Interviewer: The target is alpha-ribazole phosphatase from Bacteroidota, or possibly one domain of it.

Target sequence: MEIYLVRHTETVCEKGICYGQADVQIKPNYLSIFESIKNQIPKGAIVYSSSLKRCTILANYISSENYKTDSRLMEMNFGDWELKKWNDISLETMNPWMQDFVNVSVPNGESFIQLHKRVVSFLNDLKQSNSSNPVVIITHAGVIRSVLCQIYNLPLQDAFQYKVDFGEVKKIKL

Starting nanobody, numbered sequentially along its chain: DVQLQESGGGLVQAGGSLRLSCAASGSFFFFFETGWWRQAPGKEREFVARIFFFGFYNLADSVKGRFTISIDSAENTLALQMNRLKPEDTAVYYCFARFGDEYWGQGTQVTVSS

Computed backbone of the complex, before any changes:
């Protein structure tokens, strides 16, 4: 199965703001970027998207409103840290997570392994669909890293080996 | 392999400034955490400053207000701006980076004279 992983475009959030499942907007003047992304996507692809607006706006553009949302494709839930400046979060509460972001949950949020489990659940369902059409998944950096770890059998603590830029299209096979 | 190379060390009078740089060579990787540690003669290596890809950064209490850490993403370099230097800042400064494995530079000497 041929899969195209797409990260949403740049958001309005200033550098240094924590956001995951907070439903933030993308920067304006995105149409040329969306067109560039669409030109990298094969025709007839089945389009899945994170349910967050920064992803669905791109999915709608690419698929002419013919896409499916799945909440398992949402970014990490940063819980109590959502929309705070990273540097305003106390080091005491953040240190355990920074030492082991895989297993330590953000307060009232997720750990990376919890994100990974829901992403793998989605991939298993996608495998069972046995689609002959290419699949496009419009999602977030954490989810893309999780998929790549699964596909390449990489330990989750090594997930940041994968650079994932805004608006990047990455082709893989499932 | 990632190899880290420090530059910008040297001799400076107390109250002066230096800017250290660290560049990655070989294969380029995106780091989860990168920063600076230092080691004075006869002492253990101690934390100076770190910065994460998502923008969190912190500094050791001893250098807060005097040192600034930054990443130039275009050049893929890490910098440490050191102002109001004191003789006790004299040390070998090491660049480090982490994204699973840890990577360390060879170190650059900073000497602050009174």
């Amino acid at each position: 199965m041929e899969i195209y992983l797409v990260r949403h475009t740049e958001t309005v959030c200033e550098k240094g703001i924590c956001y995951g499942q907070a439903d933030v907007q993308i920067k304006p003047n995105y149409l040329s970027i969306f067109e560039s992304i669409k030109n990298q996507i094969p025709k007839g692809a089945i389009v899945y998207s994170s349910s967050l607006k920064r992803c669905t706006i791109l999915a709608n553009y690419i698929s002419s409103e013919n896409y499916k949302t799945d909440s398992r494709l949402m970014e990490m839930n940063f819980g109590d840290w959502e929309l705070k400046k990273w540097n305003d979060i106390s080091l005491e509460t953040m240190n355990p997570w920074m030492q082991d972001f895989v297993n330590v949950s953000v307060p009232n949020g997720e750990s990376f392994i919890q994100l990974h489990k829901r992403v793998v659940s989605f991939l298993n369902d996608l495998k069972q669909s046995n689609s002959s059409n290419p699949v496009v998944i419009i999602t977030h950096a954490g989810v893309i890293r999780s998929v790549l770890c699964q596909i390449y059998n990489l330990p989750l603590q090594d997930a940041f080996q994968y650079k994932v830029d805004f608006g990047e299209v990455k082709k893989i096979k499932l | 392999d990632v190899q880290l190379q420090e530059s910008g060390g040297g001799l400076v009078q107390a109250g002066g400034s230096l800017r250290l740089s660290c560049a990655a060579s070989g294969s380029f990787f995106f780091f989860f955490e990168t920063g600076w540690w230092r080691q004075a003669p006869g002492k253990e290596r101690e934390f100076v400053a770190r910065i994460f890809f998502f923008g969190f950064y912190n500094l050791a209490d001893s250098v807060k207000g005097r040192f600034t850490i930054s990443i130039d993403s275009a050049e893929n370099t890490l910098a440490l701006q050191m102002n109001r230097l004191k003789p006790e800042d004299t040390a070998v400064y090491y660049c480090f980076a982490r994204f699973g494995d840890e990577y360390w530079g060879q170190g650059t000497q900073v000497t602050v004279s009174s």

Where is the site?

Designer: It is a largely helical, hydrophobic surface. The binder's CDR2 covers target Trp86, Leu91, Met94, Trp97 and Met98, while CDR1 and CDR3 meet target Phe160. All structures and binding effects here are computational predictions, not measurements.

Interviewer: Does mutating the binder's phenylalanine 53 to leucine, phenylalanine 54 to methionine and phenylalanine 99 to histidine raise, lower or preserve binding?

Designer: It lowers predicted binding sharply. In the baseline, our best design so far, these rings cover target Trp86, Trp97, Phe160 and Gln161. The variant has no reliable placement, perhaps because too much packing goes at once.

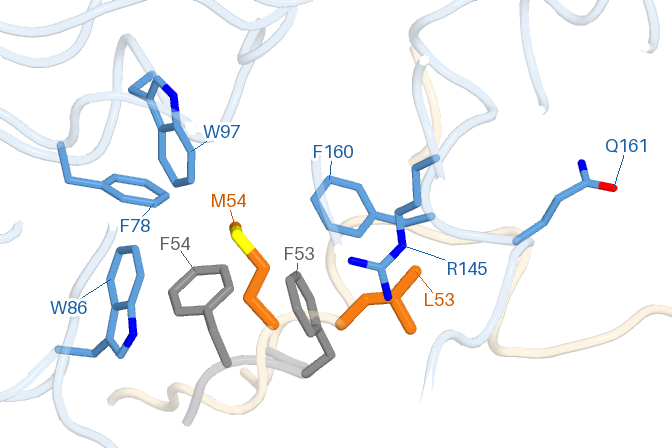
Phenylalanine 53 to leucine and phenylalanine 54 to methionine near target Trp86, Trp97 and Phe160, with old side chains gray, new ones orange and target residues blue. Throughout, dashed lines are the polar contacts of just the one model drawn; the text counts only contacts that most of the models share.

Interviewer: What's the verdict on arginine 50 to histidine, glycine 55 to isoleucine and phenylalanine 56 to tyrosine?

Designer: Unfavorable: far weaker predicted binding. Baseline Arg50 hydrogen-bonds to target Asn95, and Phe56 lies against target Trp86, Leu91 and Met94. Shorter histidine may not reach, and added bulk may crowd CDR2, but the variant's position is too uncertain to tell.

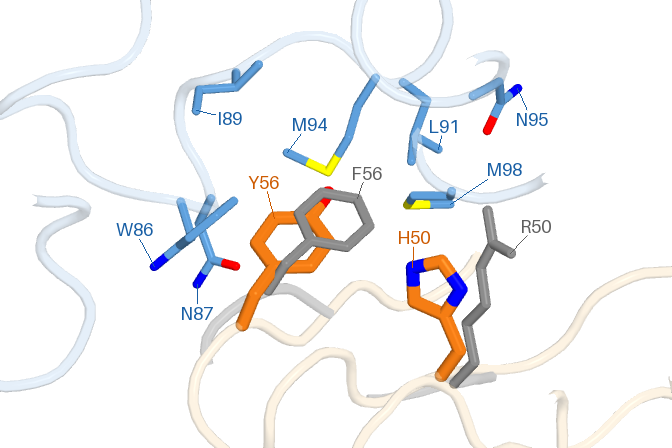
Arginine 50 to histidine and phenylalanine 56 to tyrosine near target Trp86, Met94 and Asn95.

Interviewer: Do phenylalanine 52 to isoleucine, tyrosine 57 to arginine and phenylalanine 99 to aspartate enhance affinity?

Designer: No, predicted affinity is greatly diminished. The original rings contact target Met98, Asn87 and Phe160, respectively. Introducing two charges while removing three rings may undermine packing, and no dependable pose emerges.

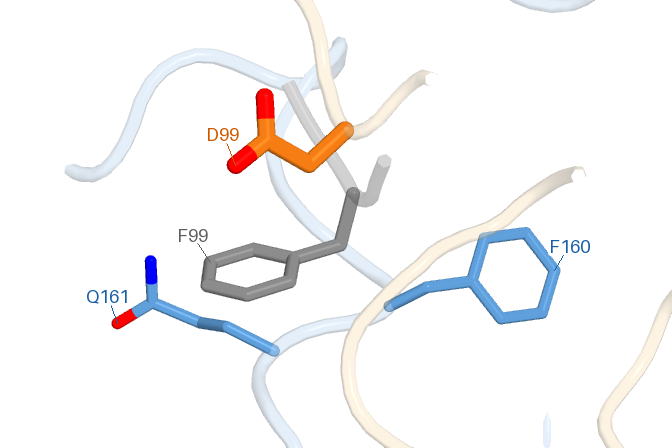
Phenylalanine 99 to aspartate near target Phe160 and Gln161.

Interviewer: Which way does binding move with phenylalanine 53 to leucine, phenylalanine 56 to isoleucine and tyrosine 57 to threonine?

Designer: Far down, the prediction says, with no clear docking position. Smaller side chains may not replace this baseline's packing on target Phe160, Asn87 and the patch around Leu91.

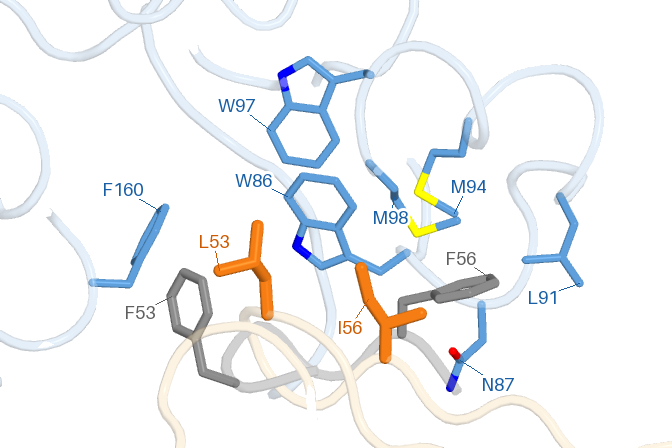
Phenylalanine 53 to leucine and phenylalanine 56 to isoleucine near target Trp86, Leu91 and Phe160.

Interviewer: And the verdict on phenylalanine 30 to serine, phenylalanine 99 to asparagine and glycine 100 to serine?

Designer: Favorable: much stronger predicted binding, making this the baseline. In CDR1, Ser30 trades packing on target Lys163 for a hydrogen bond to target Phe160's backbone. In CDR3, Asn99 only grazes the surface, but Ser100 hydrogen-bonds through backbone and side chain to target Asp158, which glycine merely brushed. This edge seems to suit small polar groups.

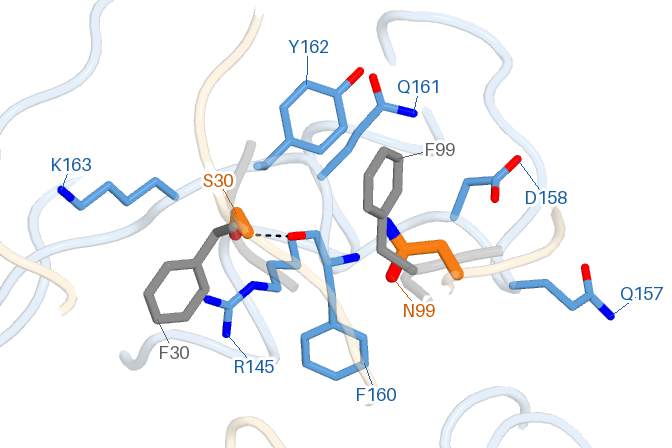
Phenylalanine 30 to serine and phenylalanine 99 to asparagine near target Asp158, Phe160 and Gln161.

Interviewer: Is affinity enhanced by glutamate 33 to phenylalanine, phenylalanine 54 to glutamate and glutamate 102 to aspartate?

Designer: Yes, predicted affinity improves, and all three carry forward. The pose shifts. Position 33, previously without steady contact, packs on target Met98. Position 54 leaves target Trp86, Trp97 and Met98 to form a salt bridge with target Arg7, so ring and charge each find a suitable partner. Position 102 stays clear. Binder Phe32 gains target Trp97, while Phe56 lets go of target Asn87, Leu91 and Met94.

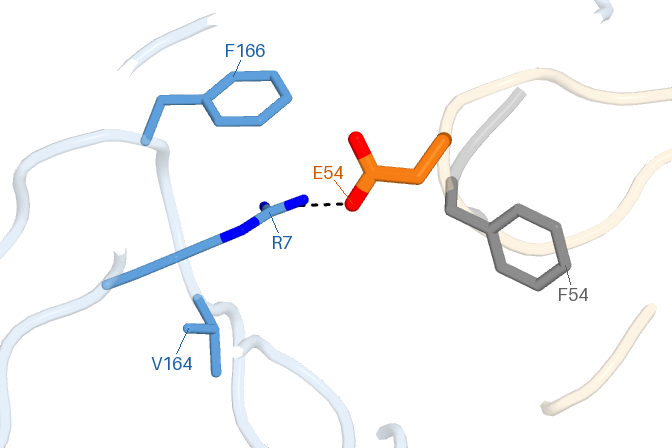
Phenylalanine 54 to glutamate near target Arg7, with the old binder laid onto the new pose.

Interviewer: Do phenylalanine 53 to tyrosine, tyrosine 57 to serine and arginine 98 to proline raise, lower or preserve binding?

Designer: They lower it greatly in the prediction. Position 53 leaves target Trp86, Trp97 and Phe160, where a hydroxyl may be hard to bury. Ser57 scarcely reaches target Asn87, and proline cannot make arginine's hydrogen bonds to the backbone of target Met98 and Gln99. Binder Glu54's salt bridge also goes.

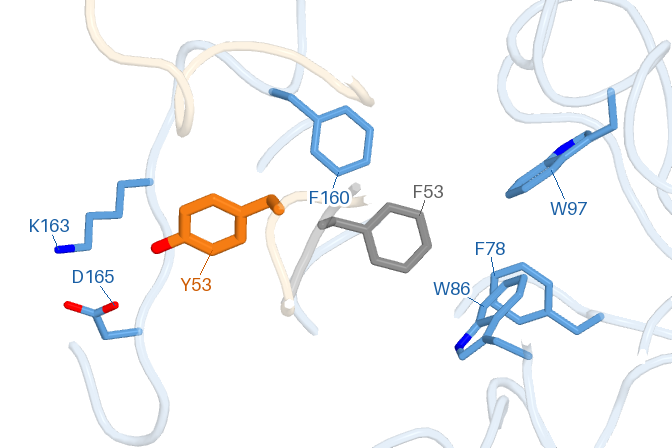
Phenylalanine 53 to tyrosine near target Trp86, Trp97 and Phe160.

Interviewer: What's the call on phenylalanine 29 to glutamate, asparagine 58 to glutamine and arginine 98 to lysine?

Designer: Favorable: stronger predicted binding, and a new baseline. Position 29 goes from grazing target Phe160 to a salt bridge with target Lys163. The longer Gln58 keeps its hydrogen bond to target Trp86's backbone and adds one to Ile89's. These gains plausibly outweigh position 98 losing its hydrogen bonds, though it still rests on target Gln99.

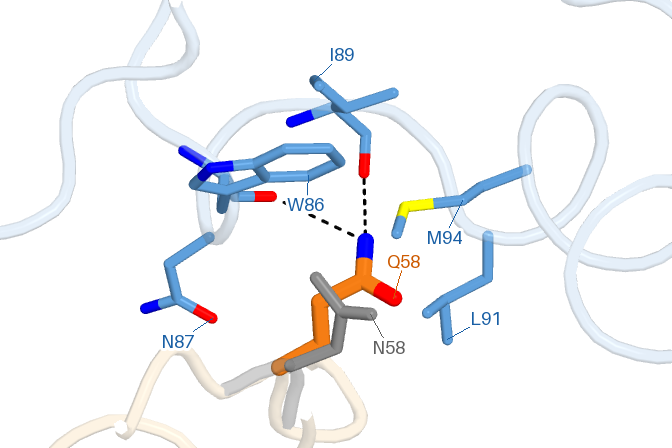
Asparagine 58 to glutamine near target Trp86, Ile89 and Leu91.

Interviewer: Do phenylalanine 33 to asparagine, tyrosine 57 to arginine and leucine 59 to arginine improve affinity?

Designer: No, expected affinity is far lower. Asn33 still meets target Met98, but offers less nonpolar surface. Both arginines barely reach target Asn87, losing Tyr57's packing and Leu59's backbone hydrogen bond. Binder Glu29's salt bridge disappears, although Glu54 gains one with target Arg145.

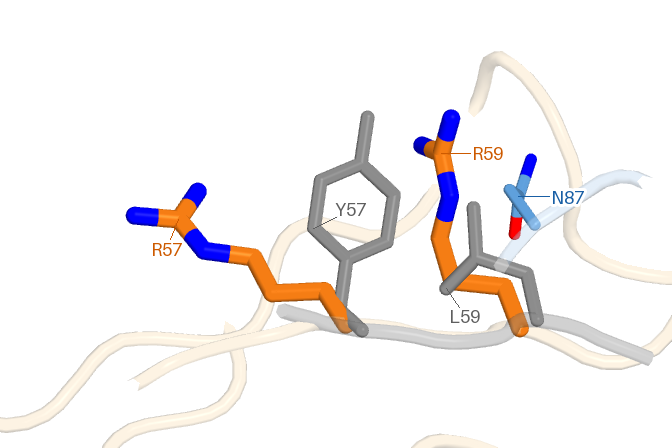
Tyrosine 57 to arginine and leucine 59 to arginine near target Asn87.

Interviewer: How does binding respond to phenylalanine 32 to isoleucine, tyrosine 57 to proline and serine 100 to asparagine?

Designer: It is predicted to fall steeply. Ile32 keeps target Phe101 and Phe160 but loses Trp97 and Met98, apparently too small to span them all. Pro57 hardly meets target Asn87, and position 100 loses its backbone bond to target Asp158.

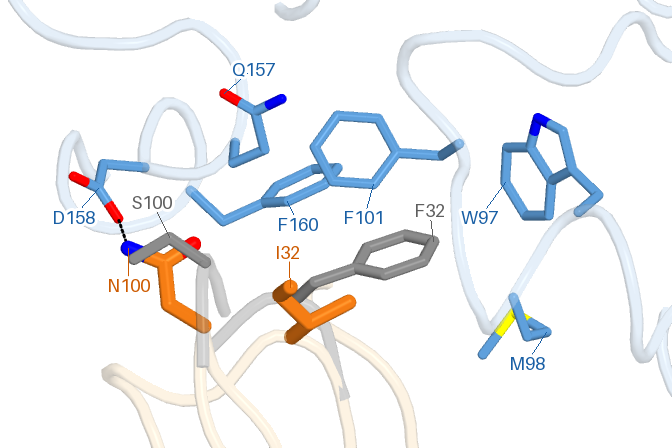
Phenylalanine 32 to isoleucine and serine 100 to asparagine near target Trp97, Met98 and Asp158.

Interviewer: Your verdict on phenylalanine 32 to leucine, phenylalanine 56 to leucine and serine 100 to histidine?

Designer: Unfavorable: weaker modelled binding. Leu32 also misses target Trp97 and Met98, suggesting the ring's reach matters. Leu56 preserves packing on target Gly16 and Trp86. His100 adds packing on target Gln157 and Asp158 but loses the backbone bond.

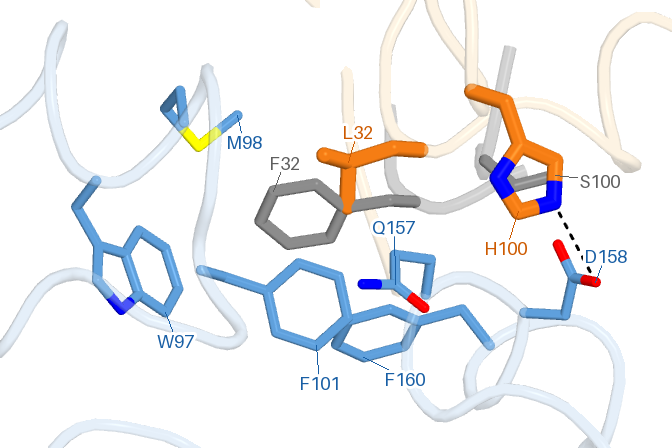
Phenylalanine 32 to leucine and serine 100 to histidine near target Trp97, Met98 and Asp158.

Interviewer: Is affinity higher with phenylalanine 32 to leucine, phenylalanine 52 to tyrosine and serine 100 to asparagine?

Designer: No, computed affinity is much diminished, with no trustworthy pose. Two of these mutations have already cost contacts. Baseline Phe52 nestles against target Trp86, Met94 and Met98, where a hydroxyl may fit poorly.

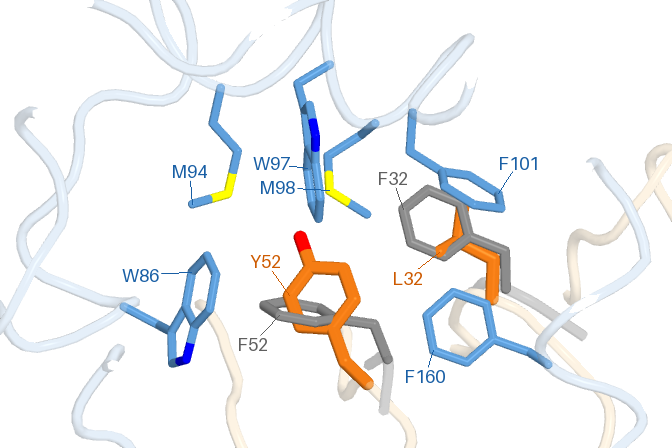
Phenylalanine 32 to leucine and phenylalanine 52 to tyrosine near target Trp86, Met94 and Met98.

Interviewer: Do serine 30 to tyrosine, phenylalanine 32 to lysine and arginine 50 to glutamine raise, lower or preserve binding?

Designer: They lower predicted binding severely, leaving the placement unresolved. Ser30 only brushes the target in this baseline. Likelier problems are a charge replacing Phe32 among hydrophobic residues, and glutamine replacing Arg50's long reach to target Asn95.

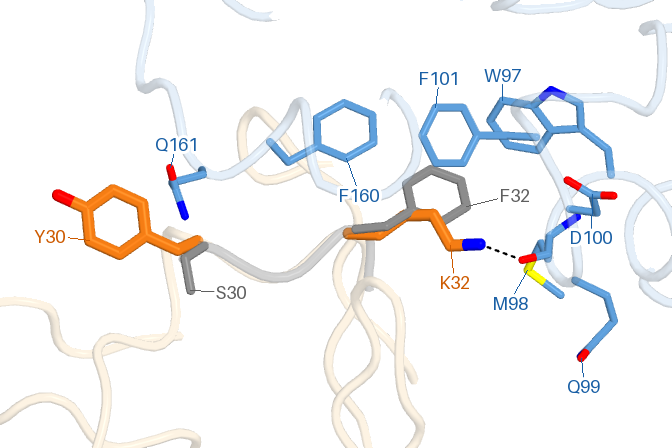
Serine 30 to tyrosine and phenylalanine 32 to lysine near target Trp97, Phe101 and Phe160.

Interviewer: What's the verdict on serine 30 to lysine, phenylalanine 53 to glycine and phenylalanine 56 to isoleucine?

Designer: Unfavorable: predicted binding weakens. Lys30 gains packing on target Gln161, but glycine has no side chain to cover target Trp86, Trp97 and Phe160, probably leaving a gap. Ile56 holds target Trp86 and loses Gly16.

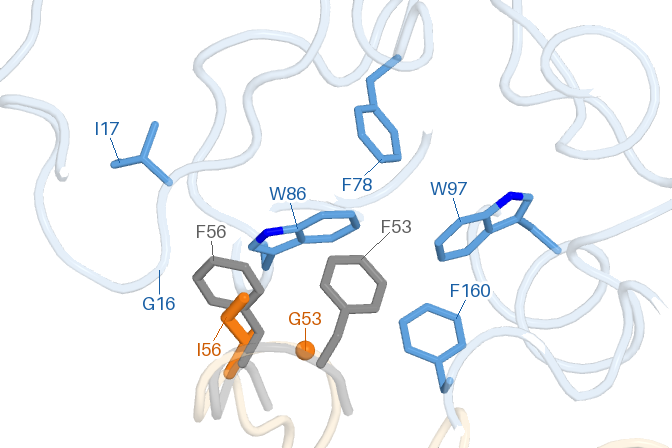
Phenylalanine 53 to glycine and phenylalanine 56 to isoleucine near target Gly16, Trp86 and Phe160.

Interviewer: Do phenylalanine 56 to methionine, asparagine 99 to arginine and serine 100 to isoleucine enhance affinity?

Designer: No, predicted affinity is comparable, so the baseline stays. Flexible Met56 still covers target Gly16 and Trp86. Serine's hydrogen bonds vanish, perhaps offset by Arg99 packing on target Asp158 and Ile100 on target Gln157.

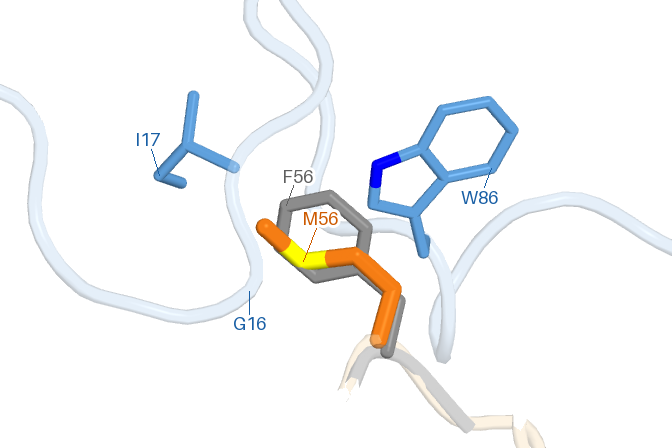
Phenylalanine 56 to methionine near target Gly16 and Trp86.

Interviewer: On this baseline, what do phenylalanine 53 to leucine, phenylalanine 56 to isoleucine and tyrosine 57 to threonine do to binding?

Designer: They roughly preserve predicted binding, and the baseline stands. Leu53 retains target Trp86 and Phe160 but not Trp97, Ile56 keeps its partners, and Thr57 trades packing on target Asn87 for a backbone hydrogen bond. Several neighboring hydrogen bonds go. The same mutations cost the starting design heavily, so contacts gained since may cushion them.

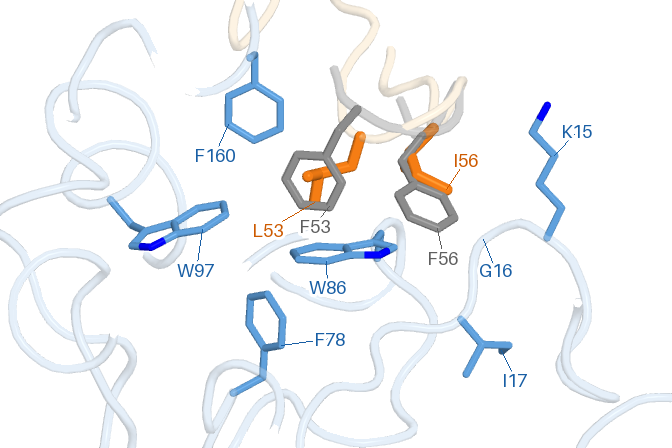
Phenylalanine 53 to leucine and phenylalanine 56 to isoleucine near target Gly16, Trp86 and Phe160.

Interviewer: And the verdict on phenylalanine 52 to isoleucine, leucine 59 to threonine and lysine 98 to tyrosine?

Designer: Unfavorable: far weaker predicted binding. Ile52 and Thr59 keep their partners, Tyr98 only skims target Gln99, and binder Ser100 loses its backbone bond to target Asp158. These modest changes don't explain so large a drop.

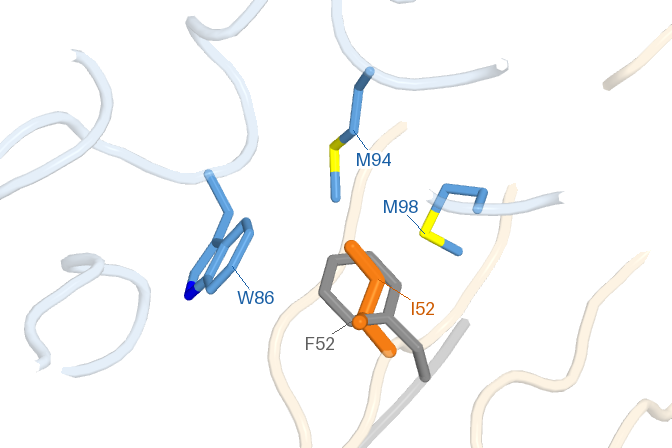
Phenylalanine 52 to isoleucine near target Trp86, Met94 and Met98.

Interviewer: Which design comes out best?

Designer: The variant that added Glu29, Gln58 and Lys98 to the earlier gains. It has a confidently modelled interface and is predicted to bind far better than the start.

Its sequence: DVQLQESGGGLVQAGGSLRLSCAASGSFESFFFTGWWRQAPGKEREFVARIFFEGFYQLADSVKGRFTISIDSAENTLALQMNRLKPEDTAVYYCFAKNSDDYWGQGTQVTVSS

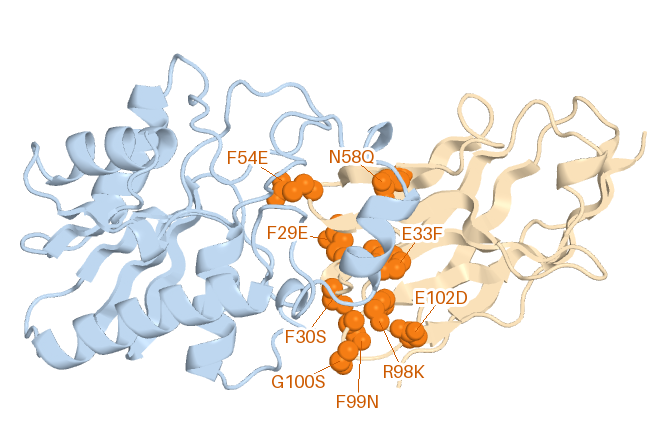
The final complex, with the target pale blue, the binder pale orange and side chains that differ from the start as orange spheres.

Interviewer: What does this target want from a binder?

Designer: The predictions favor a hydrophobic center, with binder Phe32, Phe33, Phe52 and Phe53 covering target Trp86, Met94, Trp97, Met98, Phe101 and Phe160. Around it they favor polar partners: binder Glu29 for target Lys163, Glu54 for Arg7, Arg50 for Asn95, Gln58 for the backbone of Trp86 and Ile89, and Ser100 for Asp158.

In the later pose, binder position 56 accepts other sizable nonpolar side chains, 53 tolerates leucine, and 99 and 100 allow some exchange. The predictions argue against replacing Phe32, Arg50 or Phe52, putting glycine or tyrosine at 53, or placing arginine at 57. Every variant combines mutations, so each single-position preference remains an inference.